# Design review: a nanobody against a lipoyl-binding domain

The starting design is a 121-residue nanobody (VHH) modelled against a lipoyl-binding domain-containing protein from Bacillus taeanensis, with its CDR3 lying along an exposed strand.

Target sequence: MKQVIEALYSPCHGKVEEVYVKLGAYVYEWEKLFVIRTTEQIEEVSIGISGKISKLNIQKGDIVNPDMILAELEDDFVISGSD

Starting binder sequence: QVQLQESGGGLVQAGGSLRLSCTYSGQISSRYIIGWFRQAPGKERETVATISLSRGRAQYADAVKGRFTISRDNAKDTVYLEMNSLKPEDTAVYYCASWRHVVSLNYPPNWGQGTQVTVSS

Predicted complex (target, then binder):
């Protein structure tokens, strides 16, 4: 079984207001992951691919920036077998 | 680097149709999401539609469901937005954007220059 791990970087500088996912959770495309409060607005961050959250590096209240990996995802698009 | 180029905007009467094109180039993979957002003067930017390049799965904002269709042509490296039953409220600059893994409306890593769509009553 081939696993592809994708790092999910912060899109912006800000403070984590909400974390909607837990370690081990399966997420589908467009599901909300995080809410980040920036100096300009509250930014909703969604997942663009489906898969299982294999690592979760943040919690509510954390300060984040674009260099930081917020979570890792096992991409089940590659898990689908002999393809 | 991913480059995006929009085209197809213009002036159209209410009830009319337009097709926008977004041609992409650079280091793009099947894991990219391509989509459209729009911004009218004095208003917040809003997502219009997105499509995954790998599976062709489309998502639409409620305001455009049933009227707009997003599609892809991977052979031409192009994503289309077919806009039907246009309303004056659809008047905006339409931007094509790409996202790799996470989607963030106000902080896309790549976007184009925009194309104006004006819908007259």
């Amino acid at each position: 079984m081939k696993q592809v791990i994708e790092a999910l970087y912060s899109p912006c500088h800000g403070k984590v207001e909400e974390v909607y996912v837990k370690l081990g959770a399966y997420v589908y495309e467009w599901e909300k992951l995080f809410v980040i409060r920036t100096t300009e607005q509250i930014e909703e961050v969604s997942i663009g691919i489906s898969g299982k959250i294999s690592k979760l590096n943040i919690q509510k209240g954390d300060i984040v920036n674009p260099d930081m990996i917020l979570a890792e995802l096992e991409d089940d698009f590659v898990i689908s077998g002999s393809d | 680097q991913v480059q995006l180029q929009e085209s197809g905007g213009g002036l159209v009467q209410a009830g009319g149709s337009l097709r926008l094109s977004c041609t992409y180039s650079g280091q793009i993979s099947s894991r990219y999401i391509i989509g459209w957002f729009r911004q009218a003067p004095g208003k917040e930017r809003e997502t219009v539609a997105t499509i995954s390049l790998s599976r062709g799965r489309a998502q639409y904002a409620d305001a455009v469901k049933g009227r707009f269709t997003i599609s892809r042509d991977n052979a031409k490296d192009t994503v289309y937005l077919e806009m039907n039953s246009l309303k004056p409220e659809d008047t905006a600059v339409y931007y094509c954007a790409s996202w790799r893994h996470v989607v963030s409306l106000n902080y896309p890593p790549n976007w184009g220059q925009g194309t104006q769509v004006t819908v007259s009553s």

Numbering is sequential along each chain, not an antibody scheme, and target residues are always labelled as such. Every structure and change in binding here is computed, and none is measured.

In CDR3, H101 and V103 pair backbone to backbone with target G48 and S46, V102 rests against target L8 and V45, and residues 104 to 107 gather around target E43. T47, T50 and Q59 cover target W30, while R31, R55 and R57 form salt bridges with target acids. Each candidate is built on the best design so far, called the parent.

## 1. L105N

L105, in CDR3, hydrogen bonds to target E43 through its backbone alone. The L105N variant is predicted to bind better and becomes the parent.

N105 keeps that bond as the binder settles differently: W99 gains contact with target W30 and G48, while several arginine salt bridges are lost. Asparagine may suit this polar spot better than leucine, though the local contacts do not explain the gain.

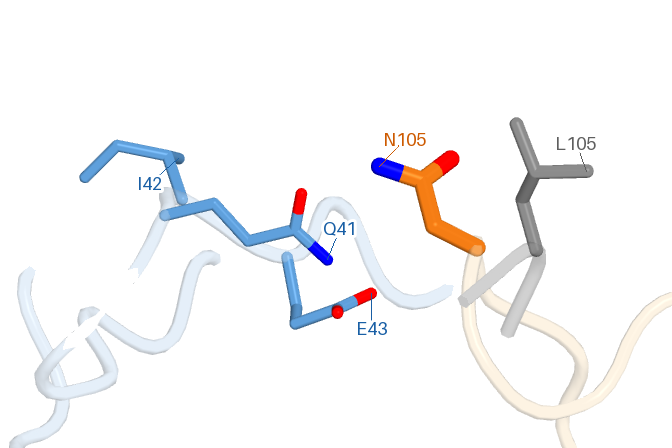
L105N near target Q41, I42 and E43, with the old side chain gray, the new one orange and target residues blue. Here and below, any dashes link polar atoms that lie close in one sampled model; the discussion ignores those that don't recur across predictions.

## 2. H101G

H101, in CDR3, hydrogen bonds to target E6, touches target L8 and I49, and pairs with the backbone of target G48. With H101G, predicted binding holds about steady, and the parent stays.

Glycine keeps only the backbone pairing, while T47 gains a hydrogen bond to target E29. The histidine side chain appears dispensable in this setting.

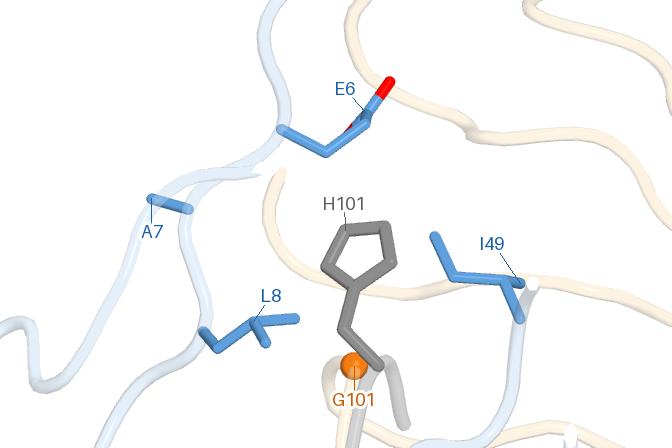
H101G near target E6, L8 and I49.

## 3. R31W, W99L and V103L

R31, in CDR1, touches target Y9. In CDR3, W99 lies against target W30 and G48 and hydrogen bonds to the latter's backbone, while V103 contacts target W30 and pairs with target S46. Computationally, this candidate binds far worse than the parent and is dropped.

No reliable binding geometry emerges. Reshaping both CDR3 contacts with target W30 may be costly, but the substitutions cannot be separated.

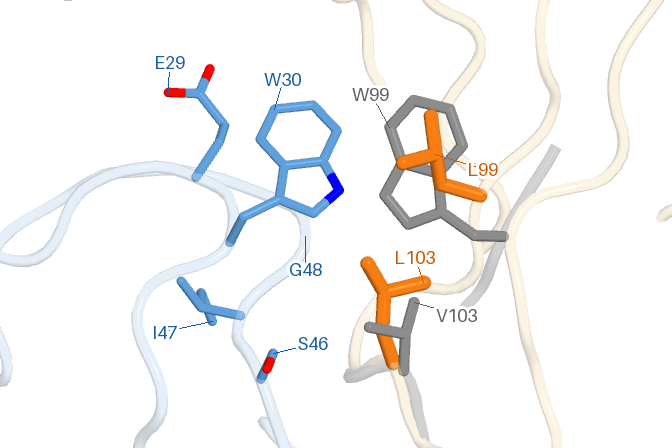
V103L and W99L near target W30, S46 and G48.

## 4. R57S and V102G

R57, in CDR2, forms a salt bridge with target D75 and hydrogen bonds to the backbone of target S50. V102 nestles among target L8, P11 and V45. Following R57S and V102G, the complex shows severely impaired binding in the model, and neither is kept.

The binder's placement becomes uncertain. Losing a charge pair could be responsible, as could emptying a hydrophobic patch and loosening the paired strand.

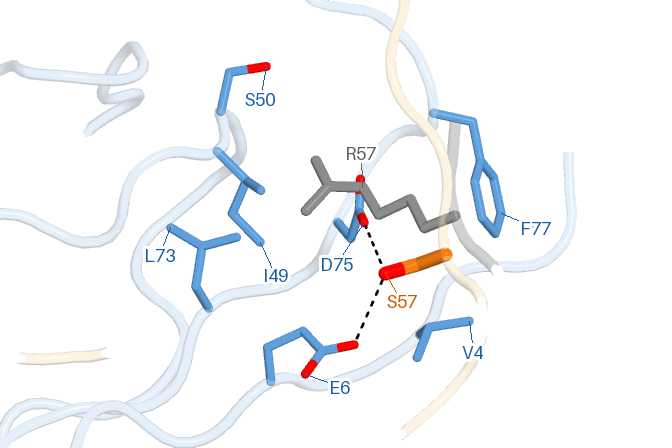
R57S near target V4, S50, D75 and F77.

## 5. W99D

W99 spreads its indole ring across target W30 and G48. The W99D variant is expected to be far less able to bind and is discarded.

It cannot be placed with confidence, and this time one substitution is responsible. Aspartate removes a broad nonpolar surface and brings negative charge near target E29, both plausibly harmful.

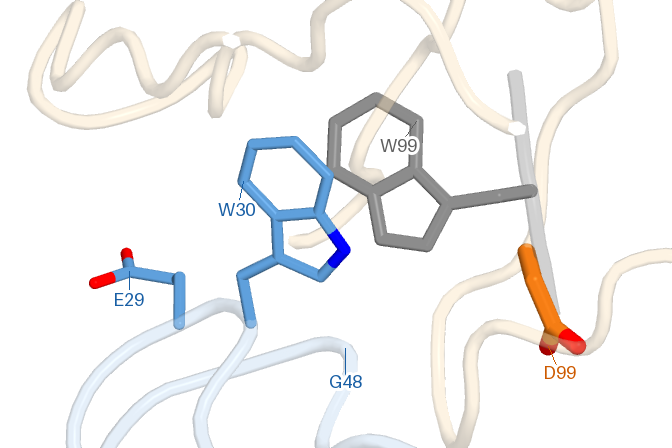
W99D near target E29, W30 and G48.

## 6. R57P, W99Y and H101R

R57 pairs with target D75, W99 covers target W30 and G48, and H101 reaches target E6, L8 and I49. When these substitutions enter the parent, predicted binding declines, so they are left out.

The modelled arrangement is too uncertain to interpret. Tyrosine preserves an aromatic ring, but proline removes a charge and constrains the CDR2 backbone, so this says little about tyrosine alone.

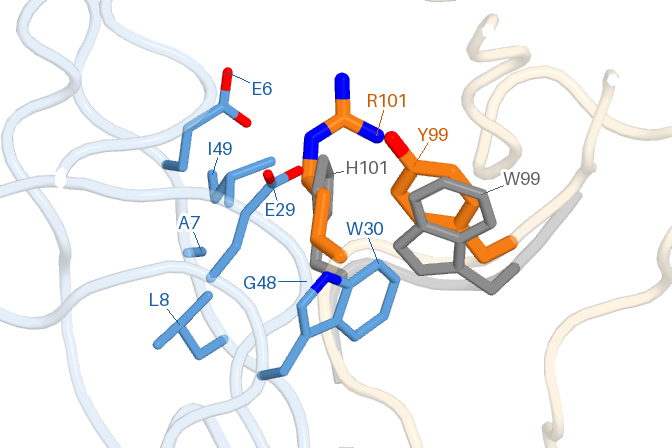
H101R and W99Y near target E6, L8, W30 and G48.

## 7. S54H, R57Y and S104N

In CDR2, S54 hydrogen bonds to target E6 and R57 pairs with target D75. S104, in CDR3, sits against target P11 and V45. The computed binding compares unfavorably with the parent's, and the parent remains.

No dependable complex results. Both serines give way to larger residues and the arginine's charge disappears, so crowding or weaker attraction could be involved.

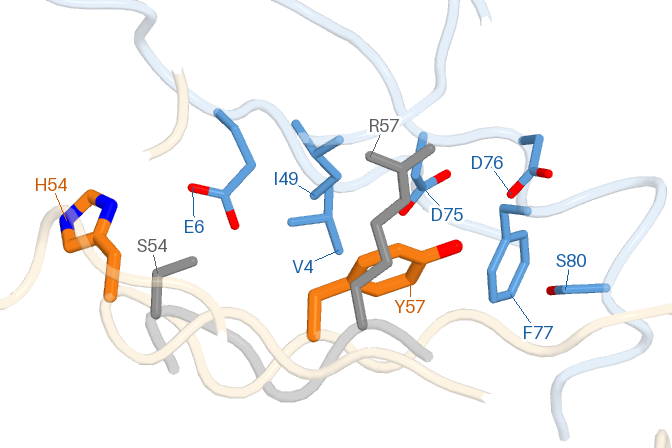
R57Y and S54H near target E6, D75 and F77.

## 8. I33P, T50V and W99Q

I33, in CDR1, contacts target I49, T50 in CDR2 grazes target E29, and W99 covers target W30 and G48. Following these substitutions, predicted binding is heavily impaired, and the candidate is set aside.

The model finds no convincing fit. Glutamine lacks the ring's flat surface, and proline may distort the strand leaving CDR1.

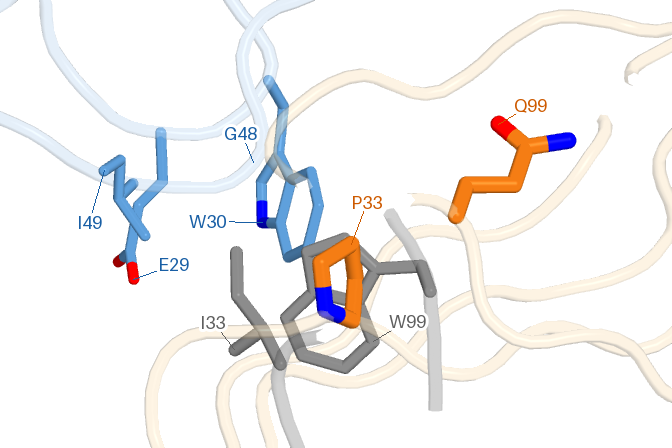
W99Q and I33P near target W30, G48 and I49.

## 9. W99F and N106S

W99 contacts target W30 and hydrogen bonds to the backbone of target G48. N106, in CDR3, hydrogen bonds to target E43. This variant is predicted to be better able to bind and becomes the parent.

F99 retains the contacts with target W30 and G48 without the hydrogen bond, suggesting that the ring surface matters more. S106 bonds to target Q41 and E43, also engaging the latter through its backbone. The shorter side chain may let the loop sit closer, though neither substitution is tested alone.

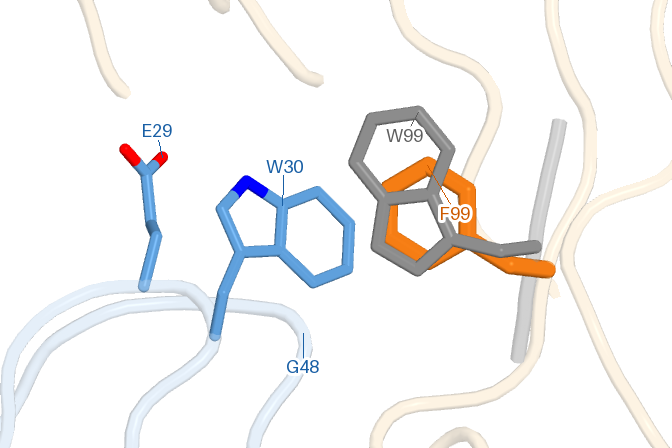
W99F near target E29, W30 and G48.

## 10. H101G

In the new parent, H101 still contacts target E6, L8 and I49 and pairs with target G48. When H101G is introduced here, computed binding declines, and histidine is retained.

The backbone pairing survives, but the binder moves: R100 pairs with target Y9, while F99 loses target W30. Since the same substitution was neutral earlier, its effect seems to depend on the surrounding residues.

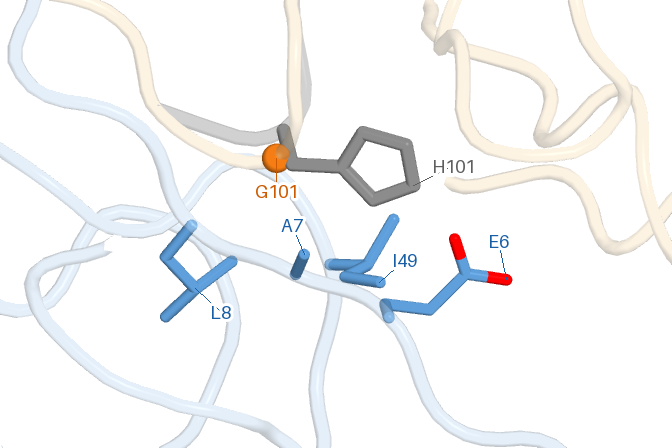
H101G near target E6, A7, L8 and I49.

## 11. T50H, F99M and S106E

T50 brushes target I49, F99 lies against target W30 and G48, and S106 bonds to target Q41 and E43. Computationally, this candidate binds less well than the parent and is not adopted.

H50 gains a hydrogen bond to target E29, but M99 loses target G48, and E106 puts a negative charge beside target E43. Repulsion and reduced packing probably outweigh the new bond.

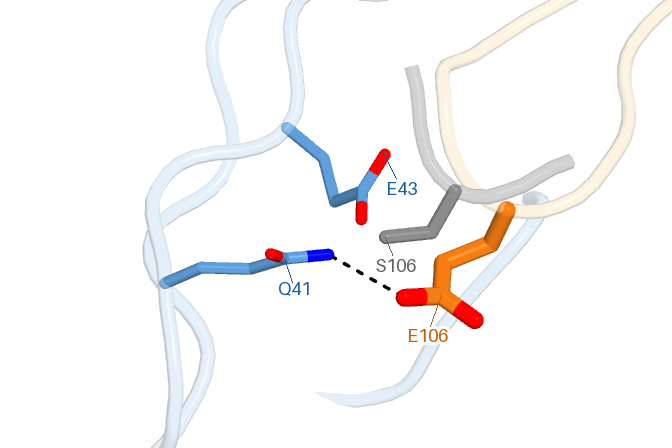
S106E near target Q41 and E43.

## 12. R57K, A58M and S106N

R57 touches target V4 and F77 and forms a salt bridge with target D75. Its neighbour A58 skims target F77, and S106 bonds to target Q41 and E43. Following these substitutions, modelled binding is impaired, and the parent stands.

K57 stays near target D75 without the salt bridge, and M58 finds no lasting partner. N106 keeps the side-chain hydrogen bonds but loses the backbone one, and N105 loses its bond to target I42. Either region could explain the decline.

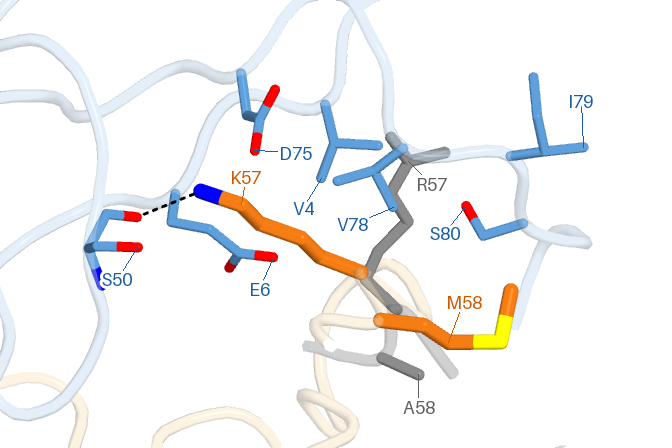
R57K and A58M near target V4, E6, S50 and D75.

## 13. T50W and S104D

T50 only just reaches target I49, while S104 hydrogen bonds to target E43 and touches target V45. The variant is expected to bind far less well and is dropped.

Its position on the target is unresolved. Aspartate would replace a hydrogen-bond donor with a charge that repels target E43, and tryptophan may be too bulky at position 50.

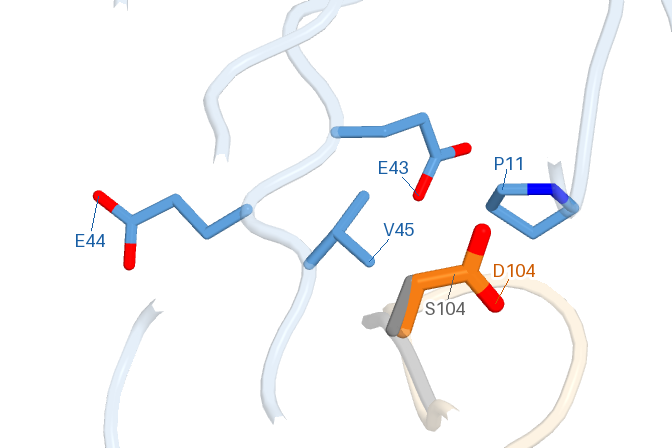
S104D near target P11, E43 and V45.

## 14. Q59T, R100S and H101R

Q59, in CDR2, hydrogen bonds to target S50. R100 has no persistent target contact, and H101 touches target E6, L8 and I49. With these substitutions, predicted binding declines, and none carries forward.

R101 gains a salt bridge to target E6 but loses target L8, T59 switches to target E29, and S100 makes only a glancing contact. The added charge pair apparently does not offset the other changes.

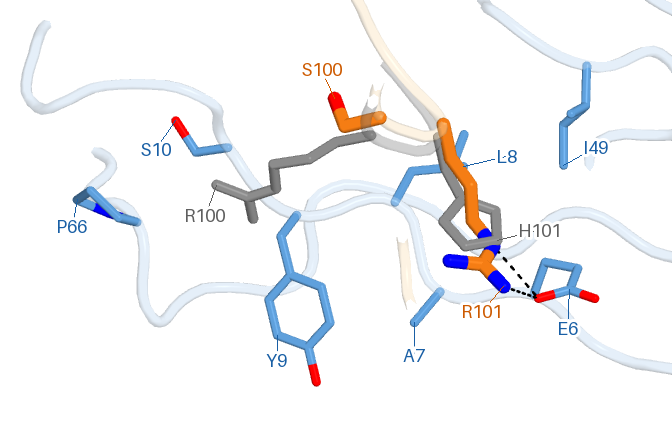
H101R and R100S near target E6, L8 and I49.

## 15. S106E and Y107W

S106 bonds to target Q41 and E43, and Y107 rests against target P11. The computed binding compares unfavorably with the parent's, so both original residues stay.

W107 touches target S10 and P11, but E106 again sits close to target E43, and S104 and N105 each lose a hydrogen bond. The recurring like-charge contact makes glutamate the likelier cause, although it is never isolated.

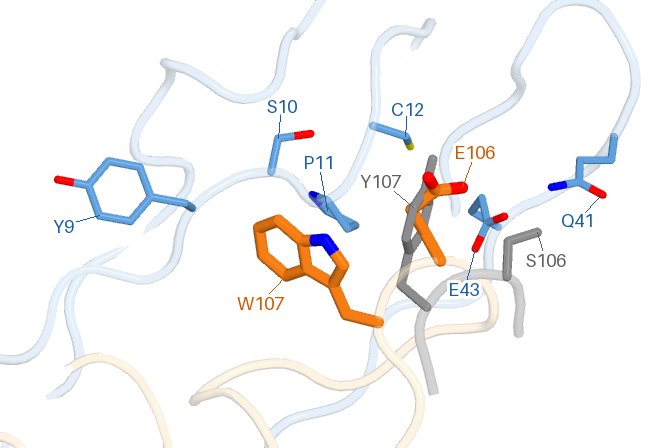
S106E and Y107W near target S10, P11, Q41 and E43.

## 16. F99W and R100K

F99 contacts target W30 and G48, while R100 has no regular partner on the target. Following F99W and R100K, predicted binding is essentially unchanged, and the parent is kept.

Tryptophan restores the hydrogen bond to target G48, and K100 remains unengaged. Either ring seems adequate, which hints that N106S supplied the gain in candidate 9.

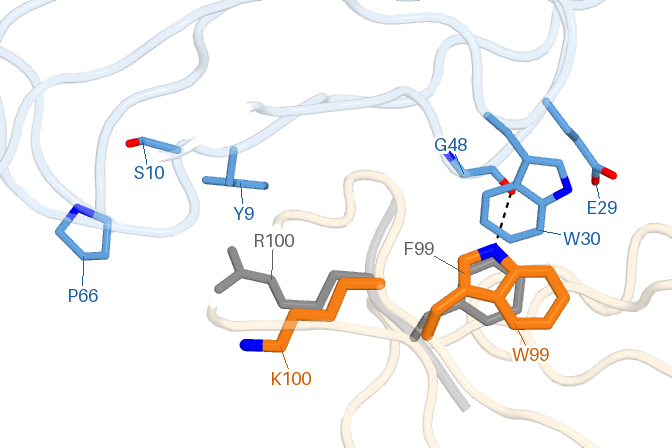
F99W and R100K near target Y9, W30 and G48.

## 17. T50E, H101G and P109L

T50 lightly touches target I49, H101 contacts target E6, L8, I49 and G48, and P109, in CDR3, has no consistent target contact. This variant is predicted to be far better able to bind, and all three substitutions are kept.

The binder reseats itself. E50 lies against target W30, G101 keeps its backbone pairing, and R31 moves onto target V4, E6 and D75, while L109 stays unengaged. Removing histidine may make room for this arrangement, but H101G alone never helped, so the gain belongs to the combination.

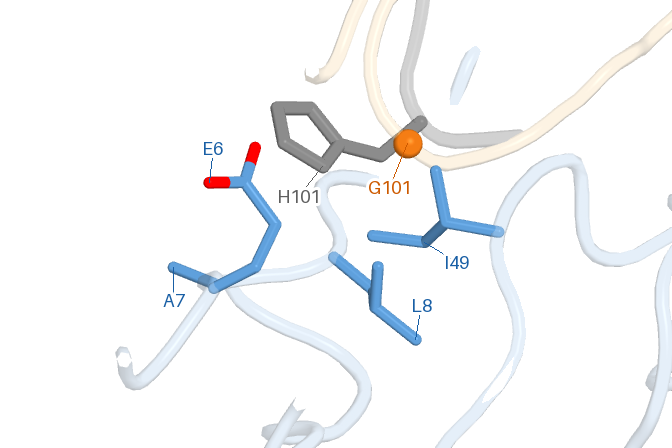
H101G near target E6, L8 and I49.

## The resulting design

Candidate 17 is the best overall, carrying T50E, W99F, H101G, L105N, N106S and P109L. Its interface is modelled with confidence, and it is predicted to bind far better than the starting design.

Final binder sequence: QVQLQESGGGLVQAGGSLRLSCTYSGQISSRYIIGWFRQAPGKERETVAEISLSRGRAQYADAVKGRFTISRDNAKDTVYLEMNSLKPEDTAVYYCASFRGVVSNSYPLNWGQGTQVTVSS

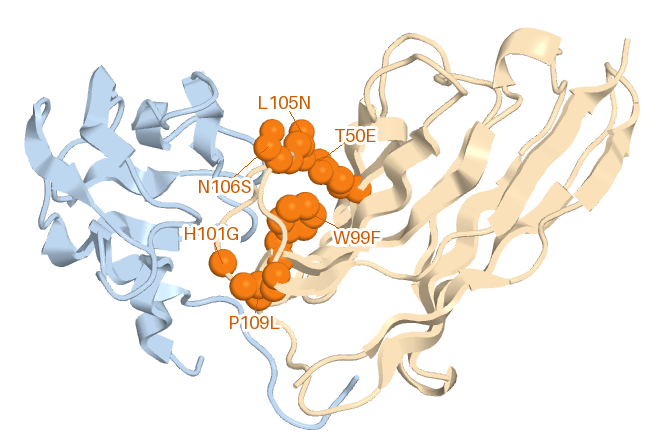
The whole final complex, with the target pale blue, the binder pale orange and side chains that differ from the start as orange spheres.

## What this target wants

The predictions favor a CDR3 that pairs with target S46 and G48 through the backbone at positions 103 and 101, with V102 filling the hydrophobic patch at target L8 and V45. Glycine suffices at 101, but its value depends on context. Around target Q41 and E43, they favor small, neutral, polar residues, here S104, N105 and S106, followed by an aromatic Y107 against target P11 and C12.

Target W30 is best covered by nonpolar surface, supplied by I33, V103 and probably the hydrocarbon portions of E50 and Q59. Phenylalanine or tryptophan is favored at 99, although F99 is not among the final design's direct contacts. Arginines at 31, 55, 57 and 100 complement target E6, E29 and D75.

The predictions argue against aspartate at 99 and, less directly, against acids at 104 or 106, removing the side chain at 102, or replacing R57. Those latter cautions rest on combined substitutions, and a changed binding orientation can alter what a position prefers.